User: The target is the putative sigma-54 modulation protein from Vibrio caribbeanicus.

Target sequence: MKINITGKNIEVTSAIRTHIESKFKKLEKWQADIISCQTSFCEEPNKQKKFEAIITVPKGQLFASAVNDDLYIAVNEVEQKLERQLNKLRHKPEARRTDKPELFEETE

Starting nanobody, numbered sequentially: EVQLVESGGGQVETGGSLRLSCQASGSVSRIKYNAWFRQRPGKEREFVATIMVSFGSTTYGSSVKGRFTISRDNAKSTVYLQMNSLKPEDTAVYYCYAGFDNGGSWGQGTQVTVSS

Modelled complex:
């Protein structure tokens, strides 16, 4: 899976790139559904690190973001959020009736 | 509670240009990124372009890269799609999309028709 990585006011070091690529490897089980993966990060004024990611799938896009004083933790949080969203796309409960999958509402 | 209003669609000859606009209103601070998708006749909806609100990172679909440009006016909460070198296969309904932390909102779509 190819991951686009952009730093806004922080250099994209090989260590940062390796961590993002390693952590996002877990998303490869959905690789057949993923058209593209775009990530960006920046440092906010209070030394907080913001990491954002967009995954493009055929019917739309999934987004996640996280802020942490440790960028590596923010990356981990974003990956987990995306994994949960991808799971929901695949594991929408099928209705007991013969309804098509797209109309099942989940309990909150 | 984000409403999207698209404009700028219409008919244009092959090789021509159009600029689509998408004005957001309501809870616009929720918007994390904007995108354009399109649906060509008889085809499924396909990705065209994305722009992240956080300083403008962009990504394009392979069929439009180099010809289309997505941009955003943050002050107006308006996203644009500049379409140059249009071809008949660009004929489609174009949908604006605003992405949130969880989910997003679609516009109603605007028709673009490229004639020979």

Reply: All structures and binding outcomes here come from prediction, and none is measured.

User: What happens if the nanobody's CDR2 takes serine 54 to aspartate and serine 57 to alanine?

Reply: Ser54 hydrogen-bonds to target Glu52, while Ser57 grazes target Gln38 and Ser40. The variant comes out behind the starting design in the prediction. Ala57 remains peripheral. Asp54 forms a salt bridge with target Lys50 but also sits near Glu52, and that repulsion may outweigh the gain.

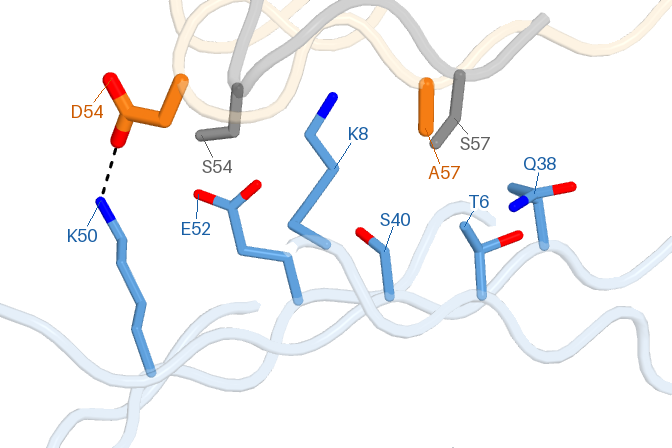
Serine 54 to aspartate and serine 57 to alanine, with old side chains gray, new ones orange, and target residues including Gln38, Lys50 and Glu52 blue. Only one of the repeated predictions is pictured each time, with dashes for its possible hydrogen bonds; the description keeps to bonds found in a majority of the models.

User: And methionine 52 to glycine, with phenylalanine 100 to aspartate?

Reply: Met52 in CDR2 lies against target Gln38, Glu52, Ala53 and Ile54; Phe100 in CDR3 only brushes target Phe63. A weaker binder is expected. Asp100 stays marginal, and Gly52 hardly reaches Ile54. Emptying that broad patch is the likelier cause, despite added packing from binder Ser57 and Asp101.

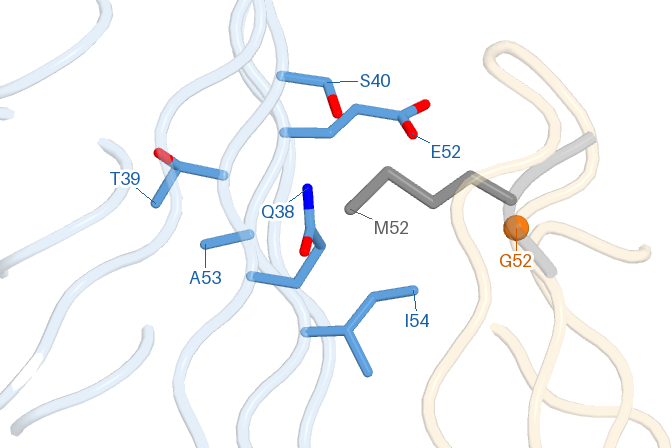
Methionine 52 to glycine, with target Gln38, Glu52, Ala53 and Ile54.

User: What about threonine 50 to serine alone?

Reply: This CDR2 threonine hydrogen-bonds to target Gln61. The replacement is predicted to be deleterious. Serine keeps a hydroxyl, yet loses the bond and only skims target Gln38, Ile54 and Gln61. Threonine's methyl group probably helps hold the hydroxyl in position.

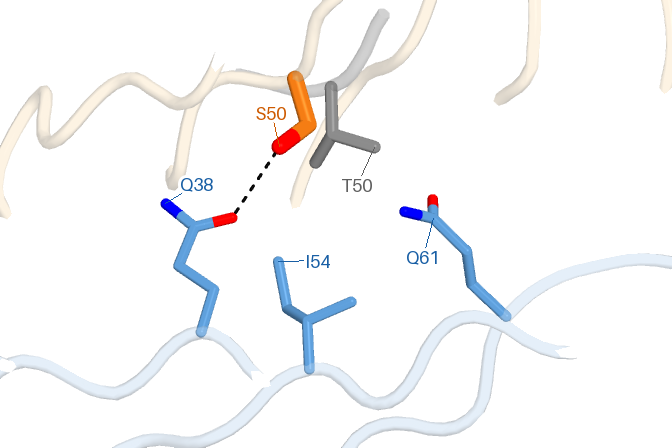
Threonine 50 to serine, with target Gln38, Ile54 and Gln61.

User: How does tyrosine 33 to phenylalanine fare alongside aspartate 101 to arginine?

Reply: Tyr33 in CDR1 rests on target Ile54, Gln61 and Phe63 and hydrogen-bonds to the Gln61 backbone. Asp101 in CDR3 hydrogen-bonds to target Ser65. The prediction puts this pair behind. Phe33 preserves the packing without the bond, while Arg101 leaves Ser65 for target Glu106 and a salt bridge with Glu108. The missing tyrosine hydroxyl may matter, though the two effects cannot be separated.

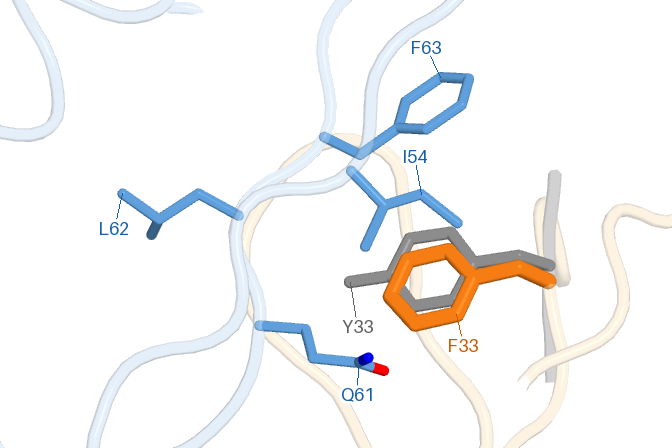
Tyrosine 33 to phenylalanine, with target Ile54, Gln61 and Phe63.

User: Suppose the variant has methionine 52 to tyrosine and phenylalanine 55 to glutamine.

Reply: Met52 covers the patch around target Ile54, and Phe55, also in CDR2, leans on target Lys8. This is expected to be a far weaker binder. The model cannot place it reliably, so there are no new contacts to interpret. A rigid ring might not fit where flexible methionine does, but Gln55 could contribute too.

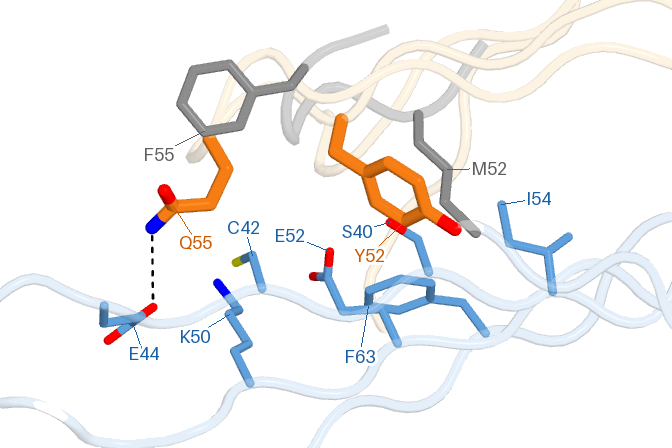
Methionine 52 to tyrosine and phenylalanine 55 to glutamine, with target Ser40, Glu52 and Ile54.

User: What does aspartate 101 to methionine do?

Reply: Asp101 supplies the hydrogen bond to target Ser65. Replacing it is predicted to be neutral, and the starting design remains the current lead. Met101 settles against target Phe63 and binder Asn102 meets target Glu105, while binder Ser54 and Phe55 lose their contacts with target Glu52 and Lys8. Gains and losses seem to cancel.

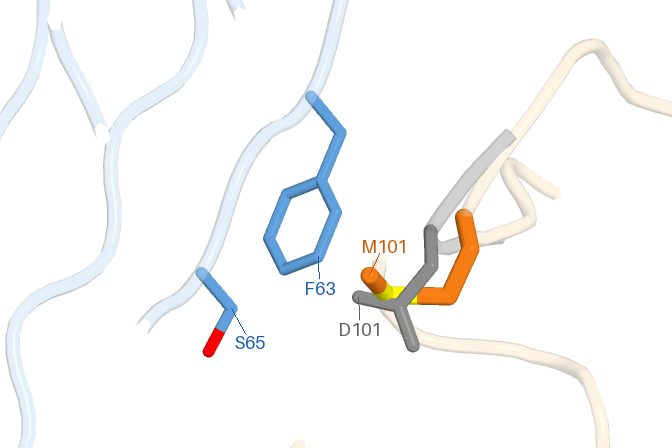
Aspartate 101 to methionine, with target Phe63 and Ser65.

User: What about tyrosine 33 to serine with threonine 59 to valine?

Reply: Tyr33 spans target Ile54, Gln61 and Phe63, and Thr59 in CDR2 hydrogen-bonds to target Gln38. The variant comes out ahead in the prediction and becomes the current lead. Ser33 still touches Ile54 and hydrogen-bonds to Gln61, while Val59 packs against target Ser36 and Gln38.

The nanobody also shifts: its Ser57 now hydrogen-bonds to Gln38, its Phe47 reaches target Ile35, and its Tyr97 meets target Gly60, though Phe37 and Met52 each shed a contact. A smaller residue 33 may permit a better seating, but neither replacement can claim the credit alone.

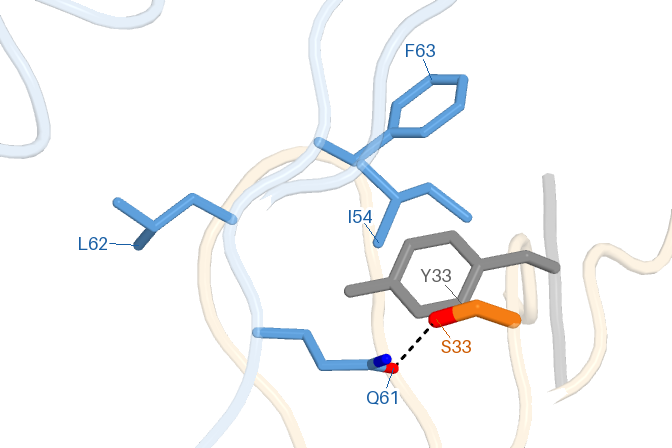
Tyrosine 33 to serine, with target Ile54, Gln61 and Phe63.

User: From there, what of serine 33 to glycine and serine 54 to phenylalanine?

Reply: These serines hydrogen-bond to target Gln61 and Glu52, respectively. Predicted binding is weaker than for the current lead. Gly33 merely grazes target Phe63, and Phe54 lies against target Cys42 and Lys50. The nanobody moves again, losing its contacts from Phe47 to Ile35 and Tyr97 to Gly60, plus Ser57's backbone bond to Gln38. The new packing apparently cannot repay those losses and two missing hydroxyls.

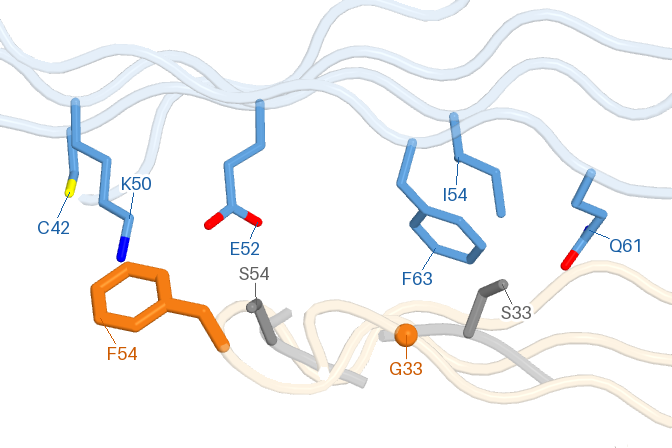
Serine 54 to phenylalanine and serine 33 to glycine, with target Cys42, Lys50, Glu52 and Gln61.

User: And alanine 35 to glycine together with tyrosine 97 to tryptophan?

Reply: Ala35 in CDR1 lightly touches target Gln61. Tyr97 in CDR3 packs against target Gly60 and Gln61 and hydrogen-bonds to the latter's backbone. The combination is predicted to be strongly deleterious. Gly35 has no lasting contact, and Trp97 still bonds to Gln61 but leaves Gly60. As the nanobody shifts, its Ser33 comes off target Ile54 and its Asp101 off Phe63. The larger ring may displace the binder, or glycine may loosen its fold.

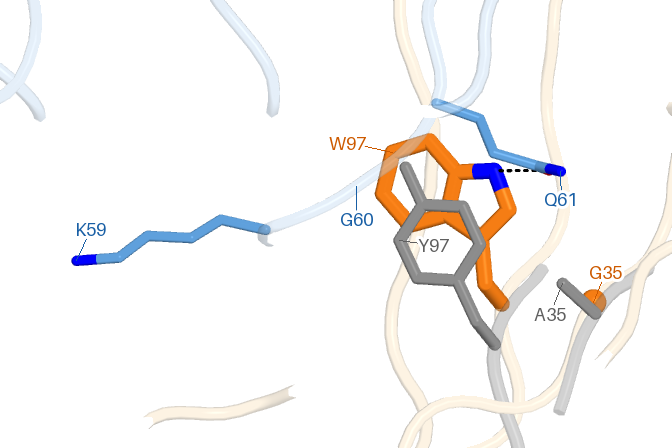
Tyrosine 97 to tryptophan and alanine 35 to glycine, with target Lys59, Gly60 and Gln61.

User: How about valine 59 to alanine and aspartate 101 to asparagine?

Reply: Val59 contacts target Ser36 and Gln38, and in the current lead Asp101 rests on target Phe63. The prediction shows essentially no change, so neither is kept. Ala59 retains Gln38, while Asn101 just brushes target Phe63 and Gln85. Both positions seem to tolerate some trimming of their contacts, unless the effects offset each other.

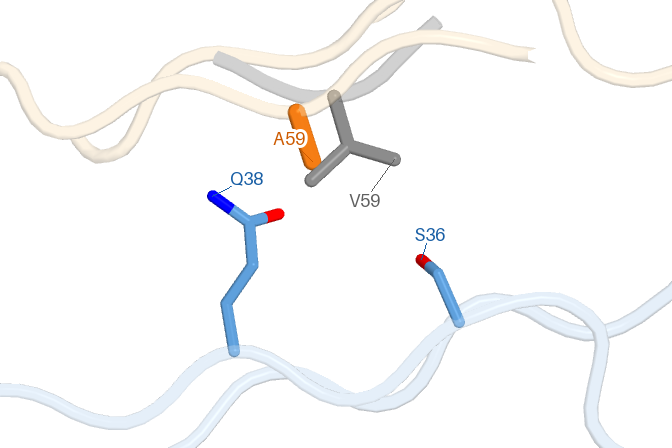
Valine 59 to alanine, with target Ser36 and Gln38.

User: What follows from asparagine 102 to glycine and glycine 104 to serine?

Reply: Both are in CDR3, where Asn102 skims target Thr107 and Glu108 and Gly104 has no persistent partner. The variant is expected to be a stronger binder and becomes the current lead. Neither new residue holds a steady contact, and binder Met52 loses its packing against target Glu52, so the contacts do not explain the gain. Altered loop shape is one possibility.

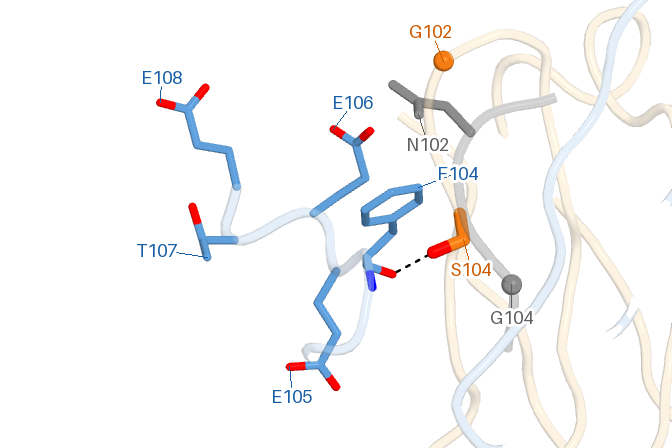
Asparagine 102 to glycine and glycine 104 to serine, with the target's tail from Phe104 to Glu108.

User: What about threonine 50 to histidine with serine 105 to arginine?

Reply: Thr50 hydrogen-bonds to target Gln61, whereas Ser105 in CDR3 makes no regular contact. This variant falls far behind in the prediction, and no dependable bound arrangement emerges. Since even serine is disfavored at position 50, a bulky histidine there is the likelier culprit, although Arg105 cannot be cleared.

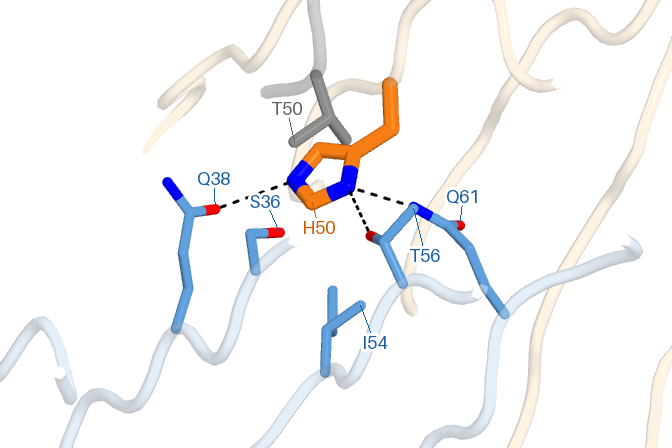
Threonine 50 to histidine, with target Gln38, Ile54, Thr56 and Gln61.

User: And phenylalanine 55 to alanine by itself?

Reply: In the current lead, the ring lies against target Lys8, Ser40 and Cys42. Removing it is predicted to be strongly beneficial, making this the current lead. Ala55 tucks against target Thr6, and binder Met52 gains target Thr39 and regains Glu52, although binder Lys32 comes near the similarly charged target Lys50. The ring, for all its contacts, probably keeps CDR2 from settling onto the target's strands.

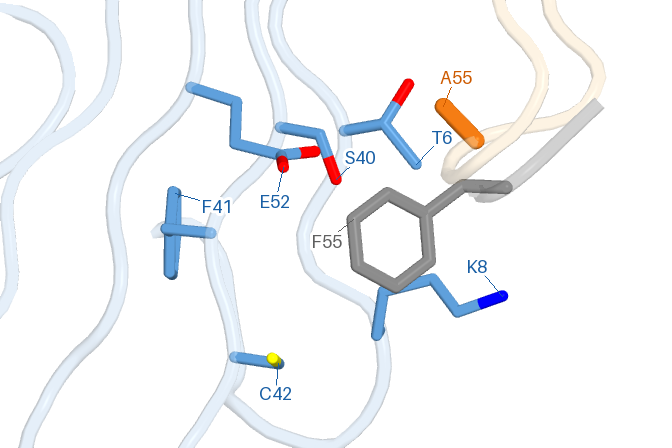
Phenylalanine 55 to alanine, with target Thr6, Lys8, Ser40 and Cys42.

User: What if valine 59 to threonine is combined with serine 104 to glycine?

Reply: Val59 packs against target Ser36 and Gln38, while Ser104 has no stable partner. Restoring these starting residues gives a weaker predicted binder. Thr59 touches only Ser36 and Gly104 stays unengaged, though binder Lys32 moves away from target Lys50. Valine and alanine at 59 both retain Gln38, so losing it may matter, as may a change in CDR3 flexibility.

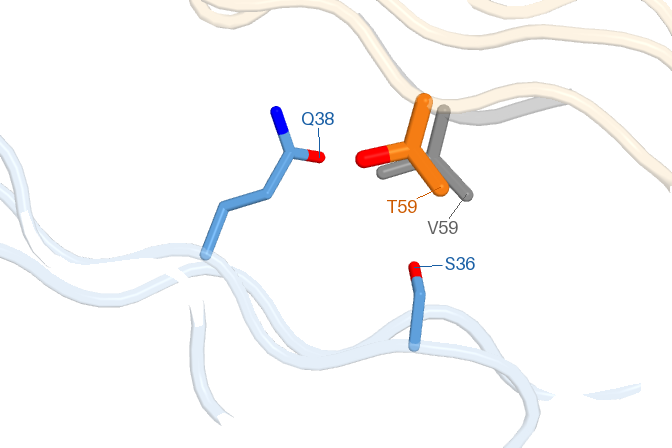
Valine 59 to threonine, with target Ser36 and Gln38.

User: How do alanine 55 to histidine and serine 104 to tyrosine fare?

Reply: Ala55 sits against target Thr6, and Ser104 has no consistent contact. The pair comes out far behind in the prediction. His55 touches target Thr6, Lys8 and Ser40, and Tyr104 meets target Glu102, Leu103 and Phe104. A ring at 55 may again obstruct CDR2, as phenylalanine seems to, though Tyr104 could share the blame.

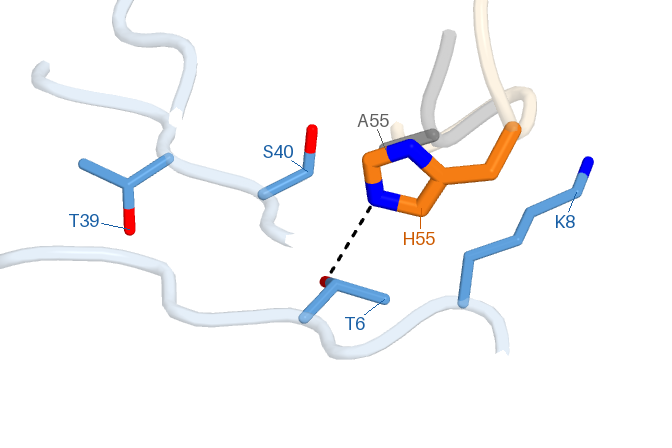
Alanine 55 to histidine, with target Thr6, Lys8, Thr39 and Ser40.

User: What about serine 57 to tyrosine?

Reply: Ser57 hydrogen-bonds to target Gln38 twice, once through a backbone link. A much weaker binder is expected. Tyr57 keeps the backbone bond and packs against target Asn4 and Gln38, but the other bond disappears. This spot appears to suit a compact hydroxyl better than a large ring.

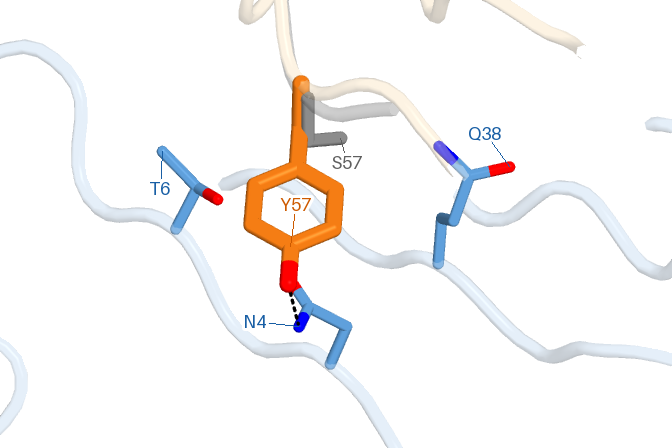
Serine 57 to tyrosine, with target Asn4, Thr6 and Gln38.

User: Which design is best overall?

Reply: The current lead combines tyrosine 33 to serine, phenylalanine 55 to alanine, threonine 59 to valine, asparagine 102 to glycine and glycine 104 to serine. It is expected to be a far stronger binder than the start, with a confidently modelled interface.

Final sequence: EVQLVESGGGQVETGGSLRLSCQASGSVSRIKSNAWFRQRPGKEREFVATIMVSAGSTVYGSSVKGRFTISRDNAKSTVYLQMNSLKPEDTAVYYCYAGFDGGSSWGQGTQVTVSS

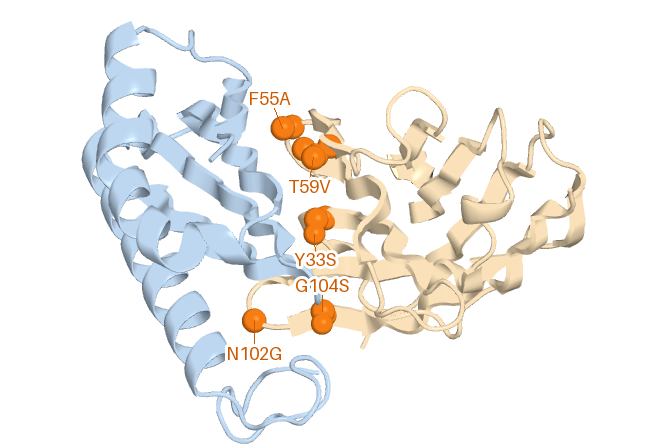
The final complex, with the target pale blue, the nanobody pale orange and side chains differing from the start as orange spheres.

User: So what does this target want from a binder?

Reply: The predictions favor a close fit of CDR2 against the target's strands. That means flexible Met52 across target Gln38 to Ser40, Glu52 and Ile54, small Ala55 beside target Thr6, and Ser54 and Ser57 hydrogen-bonding to target Glu52 and Gln38. A small nonpolar residue suits binder position 59.

Target Gln61 is the other anchor, taking hydrogen bonds from binder Ser33, Thr50 and Tyr97. Framework Phe37 and Phe47 add packing against target Gly60, Ile35 and Thr56. Binder position 101 seems fairly tolerant, and Gly102 with Ser104 is favored for reasons the contacts leave unclear.

The predictions disfavor rings at binder positions 55 and 57 and shortening Thr50. Less certainly, because these replacements come in pairs, they argue against rings at 50, 52 and 54, glycine at 52, tryptophan at 97, an acid beside target Glu52, and removing the hydroxyl at 33. Extra contacts alone do not earn a better prediction here, and added bulk in CDR2 is the thing to avoid most.